Student: What are we starting from?

The target is a SAICAR synthetase/ADE2 N-terminal domain-containing protein from Ignavibacterium, possibly just one domain of it: MLETILHSQPIDEKYIQVEYTDTVTIDKKKIKVKEIGEKTCELSHFFFEYATGFQIPTAYVKKDDKTILKFVNHKPFPFYVKILNRADKRIAKIFGLKENTELKLPVFEFHYGEGKDTLISESHLISFDLCNQEDMKIILRISSKVNAVLKSFFERRNEILSQLSCTFGKFEEKIYLSGDFSPFGLKVYPREENKKWVDPERMSTPAEIKKYTDFLFNIVSPK

The starting binder is a 65-residue minibinder: QKLSKKEKEKLKEHFRNDIKDFDKEELKSMLKFFRSEDGGDFDDEYLKLYIEVIEELLEELDEKE

Co-folded model of the target and the binder:
């Protein structure tokens, strides 16, 4: 499991600051990836601003520094939504498809816990009180809108959004998108061969993670 | 960027599937955003196709009223 270590710090009862660090966790090990905190912050800032342009409710408020975003003080949901626009290895095997086959409709998966076997059903969400049914419907609707908006963003730039991972939080009874616009939540494939690209499903070293992060950063940079 | 007729049809079909369950306000918001990015000297075929799909869906919703 790859994830960026973030530090959140409350400002007051309404707001928190989230700092993006240079530390990444791979299989419970912490490694440093030079400048990844600043670049992930810039990527997250860009896509939160982009989503806001479509009036998608986000916890993001503004950028406070090179590595710090300001968020509403939301209470996180303990699961995330993984959206697949193309078949991954598991789906390909189950349904007899070639890996990376374009899906007619996006597949929405709920993921909870740590390790390799995180996939759960809607029934698990309800039975174990991870989410109520009304909140689940809202989360899926926001996820669908975010996926459509980002999928088209990358398509216009000759890139493929293969997977998107969405996280959510609740603040004052309203549900907000809170992530994940990092190199670990955005699985992007070039439509044409690109020597600056690393497969985000297989990246594991600091150099590979930096290379993929730089690939994403170049897509959102002005030309 | 020039798309064949078959590629245009496939792109429109997939985009339609991505947004077919959006309500009127969501579609209007998306349309406003895409129209604000339309224009300039070069032709963005993707943007034009996205706008077409949104307009078609809005018209369908108006007819169901």
């Amino acid at each position: 499991m790859l994830e960026t270590i973030l530090h959140s710090q409350p400002i007051d009862e309404k707001y928190i600051q989230v700092e993006y660090t240079d530390t990444v966790t791979i299989d419970k090990k912490k490694i440093k990836v030079k400048e990844i905190g600043e670049k992930t912050c810039e990527l997250s800032h860009f896509f939160f601003e982009y989503a806001t342009g479509f009036q998608i409710p986000t916890a993001y408020v503004k950028k406070d520094d090179k590595t710090i975003l300001k968020f509403v003080n939301h209470k996180p949901f303990p699961f995330y939504v993984k959206i697949l626009n193309r078949a991954d290895k598991r789906i390909a095997k189950i349904f007899g498809l070639k890996e990376n086959t374009e899906l007619k409709l996006p597949v929405f998966e709920f993921h909870y816990g740590e390790g390799k076997d995180t996939l759960i059903s809607e029934s698990h969400l309800i039975s174990f009180d991870l989410c109520n049914q009304e909140d689940m419907k809202i989360i899926l609707r926001i996820s669908s809108k975010v996926n459509a908006v980002l999928k088209s963003f990358f398509e216009r730039r000759n890139e493929i959004l293969s997977q998107l991972s969405c996280t959510f939080g609740k603040f004052e009874e309203k549900i907000y998108l809170s992530g994940d616009f990092s190199p670990f939540g955005l699985k992007v494939y070039p439509r044409e061969e690109n020597k600056k690209w690393v497969d985000p499903e297989r990246m594991s070293t600091p150099a590979e993670i930096k290379k993929y992060t730089d690939f994403l950063f170049n897509i959102v940079s002005p030309k | 960027q020039k798309l064949s007729k078959k590629e245009k049809e496939k792109l429109k079909e997939h985009f339609r599937n991505d947004i077919k369950d959006f309500d009127k306000e969501e579609l209007k918001s998306m349309l406003k955003f895409f129209r604000s990015e339309d224009g300039g000297d070069f032709d963005d075929e993707y943007l034009k196709l996205y706008i077409e799909v949104i307009e078609e869906l809005l018209e369908e919703l108006d007819e169901k009223e």

Tutor: Every structure and outcome here is computed, so binding is predicted, never measured. The binder has three helices. In the first, His14 and Asp18 meet the target's Glu102 and Lys151. In the second, Met30, Phe33 and Phe34 gather around the target's Phe54. In the third, Tyr46 and Tyr50 lie against the target's Glu155 and Arg156.

Student: What happens if we mutate the binder's glutamate 7 to lysine, phenylalanine 33 to isoleucine and aspartate 44 to proline?

Tutor: A large predicted gain, and this becomes the working design. Ile33 touches the target's Tyr50, Gly53 and Phe54 as the ring did. Pro44 gives up a salt bridge to the target's Arg156, and position 7 has no lasting contact either way. The binder's Phe15 and Phe22 pick up contacts with the target's Ser152 and Ala148. Better seating of these rings may help, but no single mutation can take the credit.

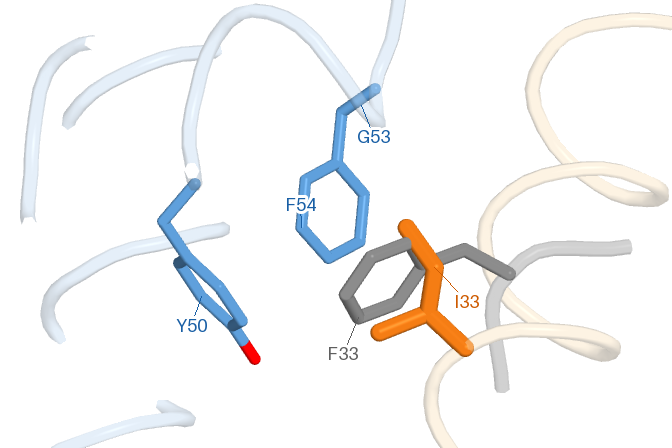
Phenylalanine 33 to isoleucine beside the target's Tyr50, Gly53 and Phe54, with the old side chain gray, the new one orange and target residues blue. Throughout, dashed lines are the polar contacts of just the one model drawn; a bond that most other predictions lack is treated as absent in the text.

Student: And lysine 10 to alanine, aspartate 43 to glutamate and leucine 47 to isoleucine?

Tutor: The predicted loss is large. Ala10 drops a salt bridge to the target's Glu102, while Ile47 still meets the target's Arg156. Asp43 hydrogen-bonded to the target's Asn158 and, backbone to backbone, to Arg156. Glu43 loses both bonds, which may loosen that loop.

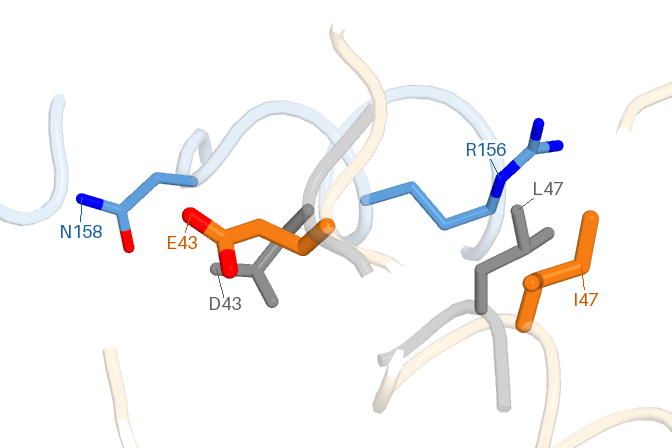
Aspartate 43 to glutamate and leucine 47 to isoleucine near the target's Arg156 and Asn158.

Student: What about aspartate 41 to tyrosine, phenylalanine 42 to histidine and leucine 47 to glutamine?

Tutor: That gives a predicted loss. Tyr41 trades the target's Arg157 and Lys223 for Arg156. His42 bonds to Arg156's backbone but lacks the old ring's contact with the target's Phe153, and Gln47 leaves Arg156. Removing an acid from beside basic residues might contribute.

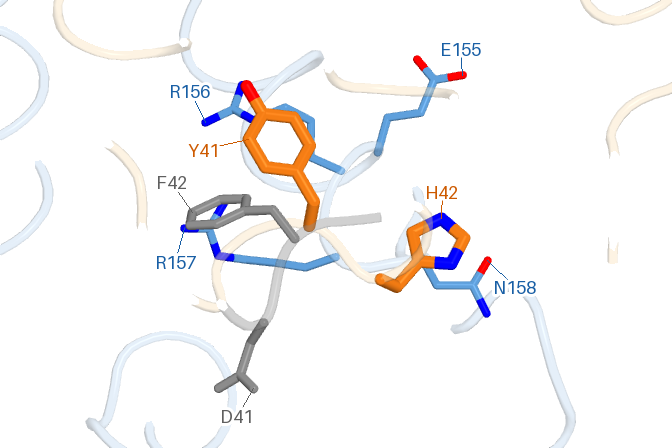
Phenylalanine 42 to histidine and aspartate 41 to tyrosine, with the old binder overlaid on the new pose, by the target's Glu155, Arg156, Arg157 and Asn158.

Student: Lysine 10 to histidine, asparagine 17 to phenylalanine and tyrosine 50 to isoleucine?

Tutor: A predicted loss. His10 hydrogen-bonds to the target's Glu102, and Phe17 gains contact with its Leu105 and Pro106. However, the binder's Tyr50 rested against the target's Ser152, Glu155 and Arg156 and hydrogen-bonded to Glu155. Ile50 only grazes Arg156, suggesting this spot suits a ring with a polar group.

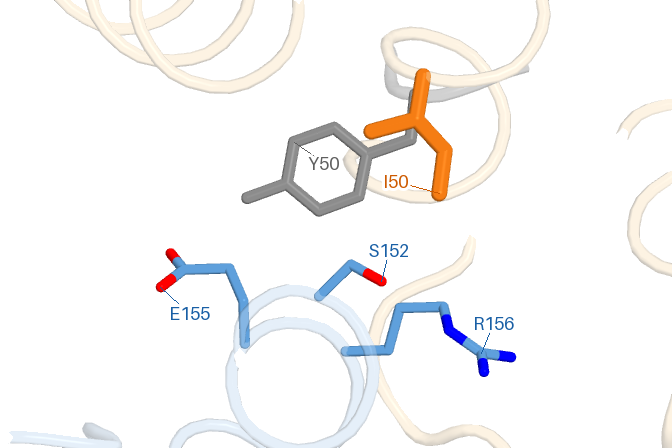
Tyrosine 50 to isoleucine near the target's Ser152, Glu155 and Arg156.

Student: How do lysine 7 to histidine, glutamate 26 to asparagine and phenylalanine 34 to tryptophan fare?

Tutor: They bring a large predicted loss, with no reliable placement of the binder. Lys7 had no lasting contact, but Glu26 paired with the target's Lys145, and Phe34 sat against its Phe54 and Arg156. Asparagine lacks the charge and tryptophan may be too bulky, though neither is tested alone.

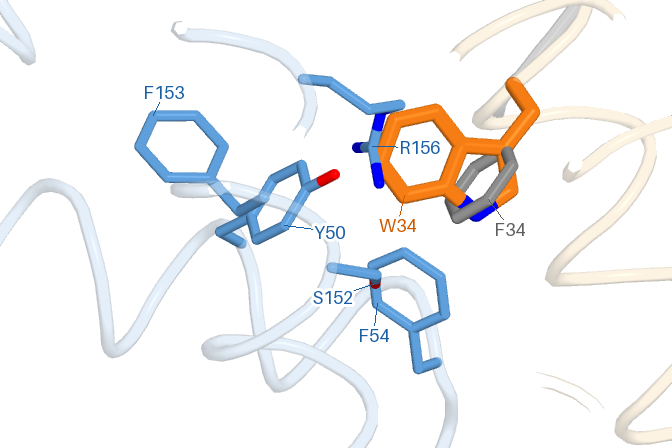
Phenylalanine 34 to tryptophan, overlaid on the earlier pose, among the target's Tyr50, Phe54, Ser152, Phe153 and Arg156.

Student: Suppose we change phenylalanine 15 to asparagine, aspartate 18 to glutamate and aspartate 21 to leucine.

Tutor: Predicted binding suffers a large loss. Asn15 abandons the ring's contact with the target's Ser152. Glu18 keeps the salt bridge to the target's Lys151 but leaves Ala148, while Leu21 reaches the target's Ser144. The binder's His14 also lets go of the target's Glu102, so the first helix may sit less snugly.

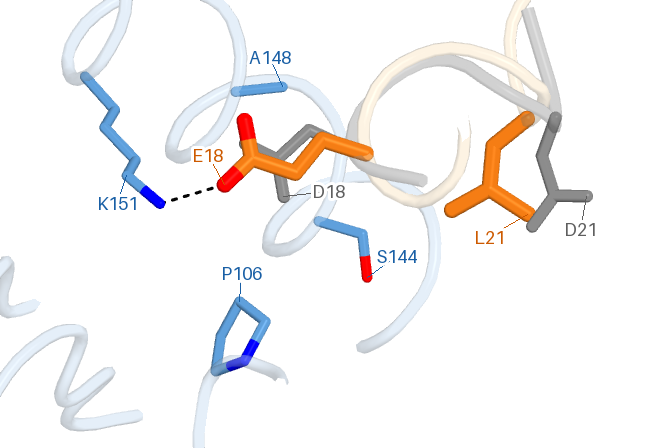
Aspartate 18 to glutamate and aspartate 21 to leucine near the target's Pro106, Ser144, Ala148 and Lys151.

Student: What of phenylalanine 22 to valine, phenylalanine 34 to tyrosine and phenylalanine 42 to valine?

Tutor: A large predicted loss, and the complex is too uncertain to read new contacts. Phe22 covered the target's Lys145, Ala148 and Val149, and Phe42 its Phe153, Arg156 and Arg157. Valines offer less nonpolar surface, and Tyr34 adds a hydroxyl where Phe34 met the target's Phe54. Any of these could contribute.

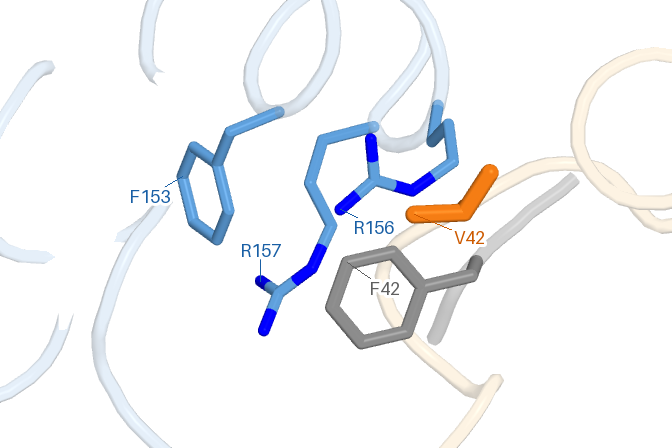
Phenylalanine 42 to valine, overlaid on the earlier pose, beside the target's Phe153, Arg156 and Arg157.

Student: And serine 29 to asparagine, phenylalanine 42 to isoleucine and tyrosine 50 to histidine?

Tutor: This variant is a predicted gain and becomes the working design. His50 keeps tyrosine's contacts and adds a hydrogen bond to the target's Ser152, plausibly because its ring has two nitrogens available for bonding. Asn29 bonds to the backbone of the target's Gly53, where serine bonded to Gln55. Ile42 touches only the target's Arg157, so position 42 can do without a ring. The gain belongs to the three together.

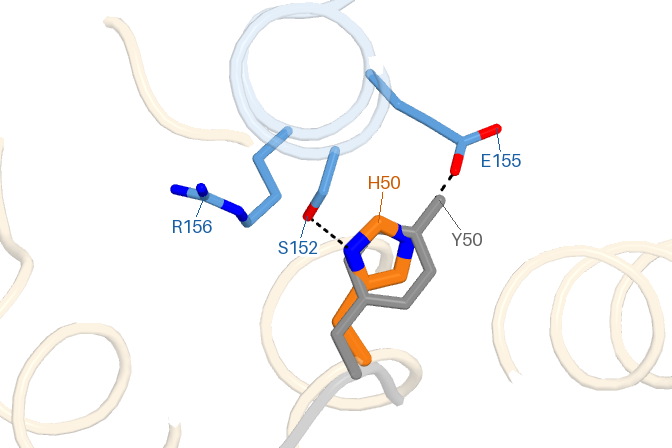
Tyrosine 50 to histidine beside the target's Ser152, Glu155 and Arg156.

Student: What comes of phenylalanine 22 to leucine, glutamate 37 to methionine and tyrosine 46 to asparagine?

Tutor: The prediction is a large loss, without a trustworthy binding position. Methionine cannot make Glu37's salt bridge to the target's Arg156. Tyr46 spanned the target's Glu155, Arg156 and Asn158 and bonded to Arg191, a long reach for asparagine. Both variants replacing Phe22 lose heavily, which hints that its ring matters.

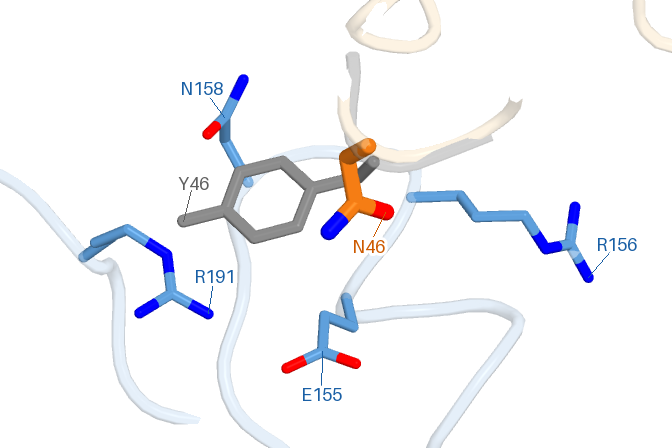
Tyrosine 46 to asparagine, overlaid on the earlier pose, near the target's Glu155, Arg156, Asn158 and Arg191.

Student: Glutamate 9 to lysine, aspartate 23 to threonine and aspartate 43 to glutamine?

Tutor: Predicted binding is essentially unchanged, so the working design stays. Positions 9 and 23 make no lasting target contact, before or after. Gln43 loses the hydrogen bond to the target's Asn158 but keeps the backbone bond to Arg156. It is about as long as glutamate, so length alone seems not to explain the earlier loss with Glu43.

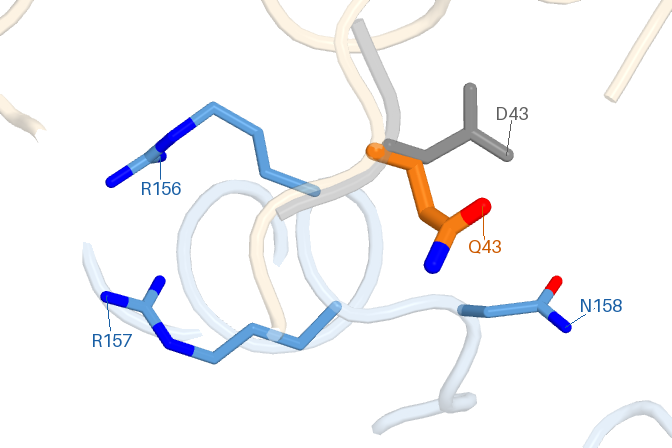
Aspartate 43 to glutamine by the target's Arg156, Arg157 and Asn158.

Student: What if aspartate 43 to glutamine comes with aspartate 21 to phenylalanine and glutamate 25 to aspartate?

Tutor: No real predicted gain or loss. Gln43 again holds the backbone bond, and position 25 stays off the target. Phe21 lies against the target's Ser144 and Lys145, where aspartate only brushed Lys145, yet the extra contact brings no evident benefit.

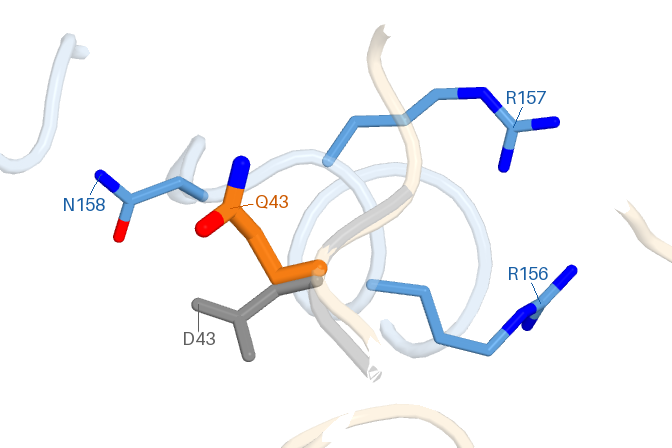
Aspartate 43 to glutamine alongside the target's Arg156, Arg157 and Asn158.

Student: How about asparagine 29 to threonine, tyrosine 46 to leucine and leucine 47 to valine?

Tutor: The prediction holds level. Thr29 loses the bond to the target's Gly53. Leu46 keeps only the target's Arg156 among tyrosine's partners, and Val47 still touches it too. The binder's His50 swaps its bond to the target's Ser152 for one to Arg156. Tyr46's wider reach therefore looks dispensable here.

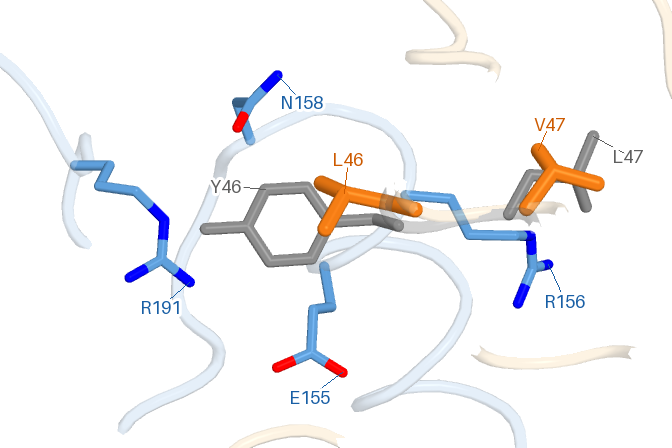
Tyrosine 46 to leucine and leucine 47 to valine near the target's Glu155, Arg156, Asn158 and Arg191.

Student: And histidine 14 to asparagine, aspartate 43 to tyrosine and leucine 47 to glutamine?

Tutor: Predicted binding stays about the same. Asn14 preserves the hydrogen bond to the target's Glu102, and Tyr43 the backbone bond to its Arg156. Gln47 replaces leucine's packing with a hydrogen bond to Arg156, so glutamine there need not bring a loss.

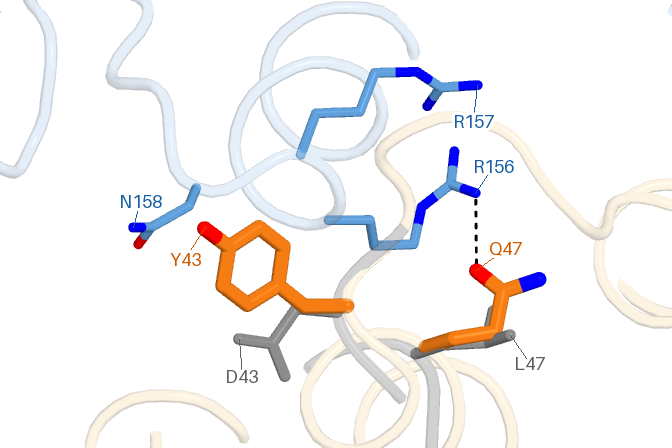
Aspartate 43 to tyrosine and leucine 47 to glutamine by the target's Arg156, Arg157 and Asn158.

Student: What follows from leucine 11 to phenylalanine, methionine 30 to proline and histidine 50 to glycine?

Tutor: A large predicted loss, leaving the binder's placement unresolved. Leu11 touched the target's Glu155, and Met30 its Phe54. Glycine removes His50's ring and its hydrogen bonds. Proline and glycine both tend to destabilize helices, so the fold itself may suffer.

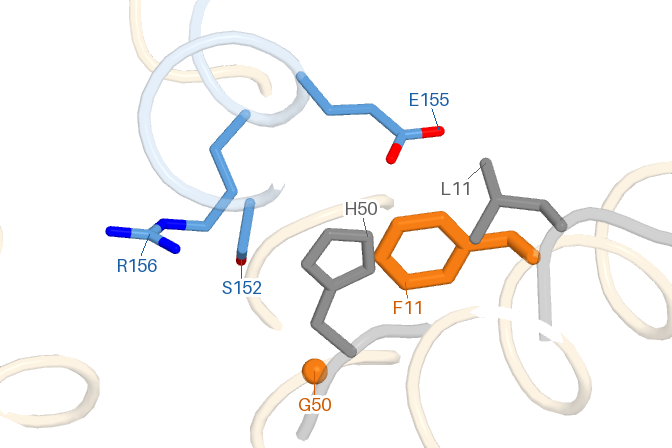
Histidine 50 to glycine and leucine 11 to phenylalanine near the target's Ser152, Glu155 and Arg156.

Student: Lysine 7 to arginine, lysine 10 to serine and glutamate 37 to serine?

Tutor: There is little predicted change. Arg7 approaches the target's like-charged Arg191, Ser10 drops a faint contact with its Glu102, and Ser37 gives up the salt bridge to its Arg156. Neither Lys10 nor that bridge appears essential in this design.

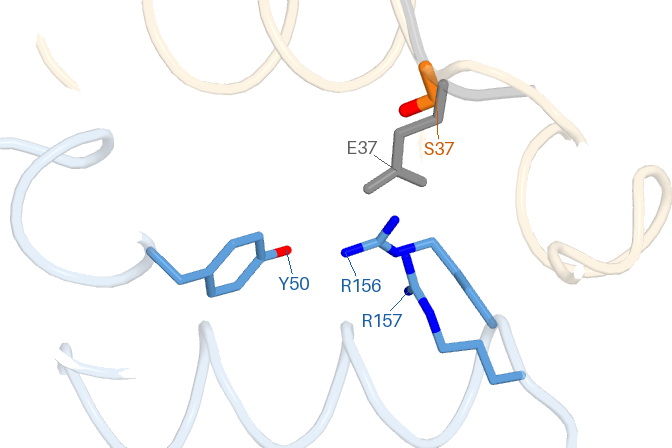
Glutamate 37 to serine near the target's Tyr50, Arg156 and Arg157.

Student: Which design comes out best overall?

Tutor: The working design carrying Lys7, Asn29, Ile33, Ile42, Pro44 and His50. It is a large predicted gain over the start, with a confidently modelled interface.

Its sequence is: QKLSKKKKEKLKEHFRNDIKDFDKEELKNMLKIFRSEDGGDIDPEYLKLHIEVIEELLEELDEKE

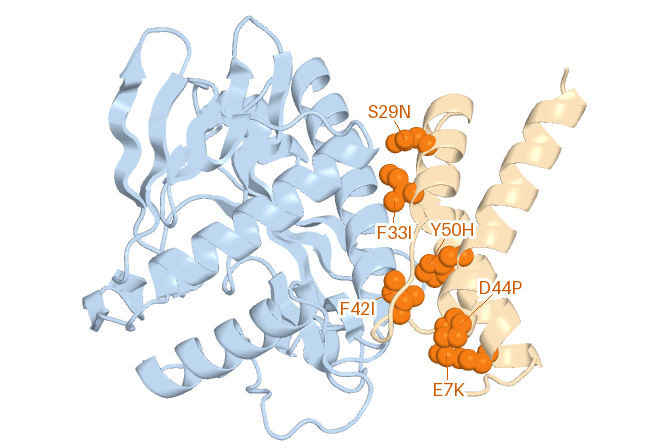
The whole final complex, with the target pale blue, the binder pale orange and side chains that differ from the start as orange spheres.

Student: So what does this target want from a binder?

Tutor: The predictions favor nonpolar cover for the target's Phe54, from the binder's Met30, Ile33 and Phe34, and for the target helix bearing Ala148, Val149 and Ser152, from Phe15 and Phe22. They favor a hydrogen-bonding ring at binder position 50, facing the target's Ser152 and Glu155, and a backbone bond from position 43 to the target's Arg156. The binder's acidic Asp18 and Glu26 complement the target's Lys151 and Lys145. Binder positions 43, 46 and 47 accept several side chains.

Since mutations come in groups, the cautions are inferences: avoid shrinking Phe15 or Phe22, enlarging Phe34, losing the polar ring at position 50, or putting proline or glycine midway along a helix.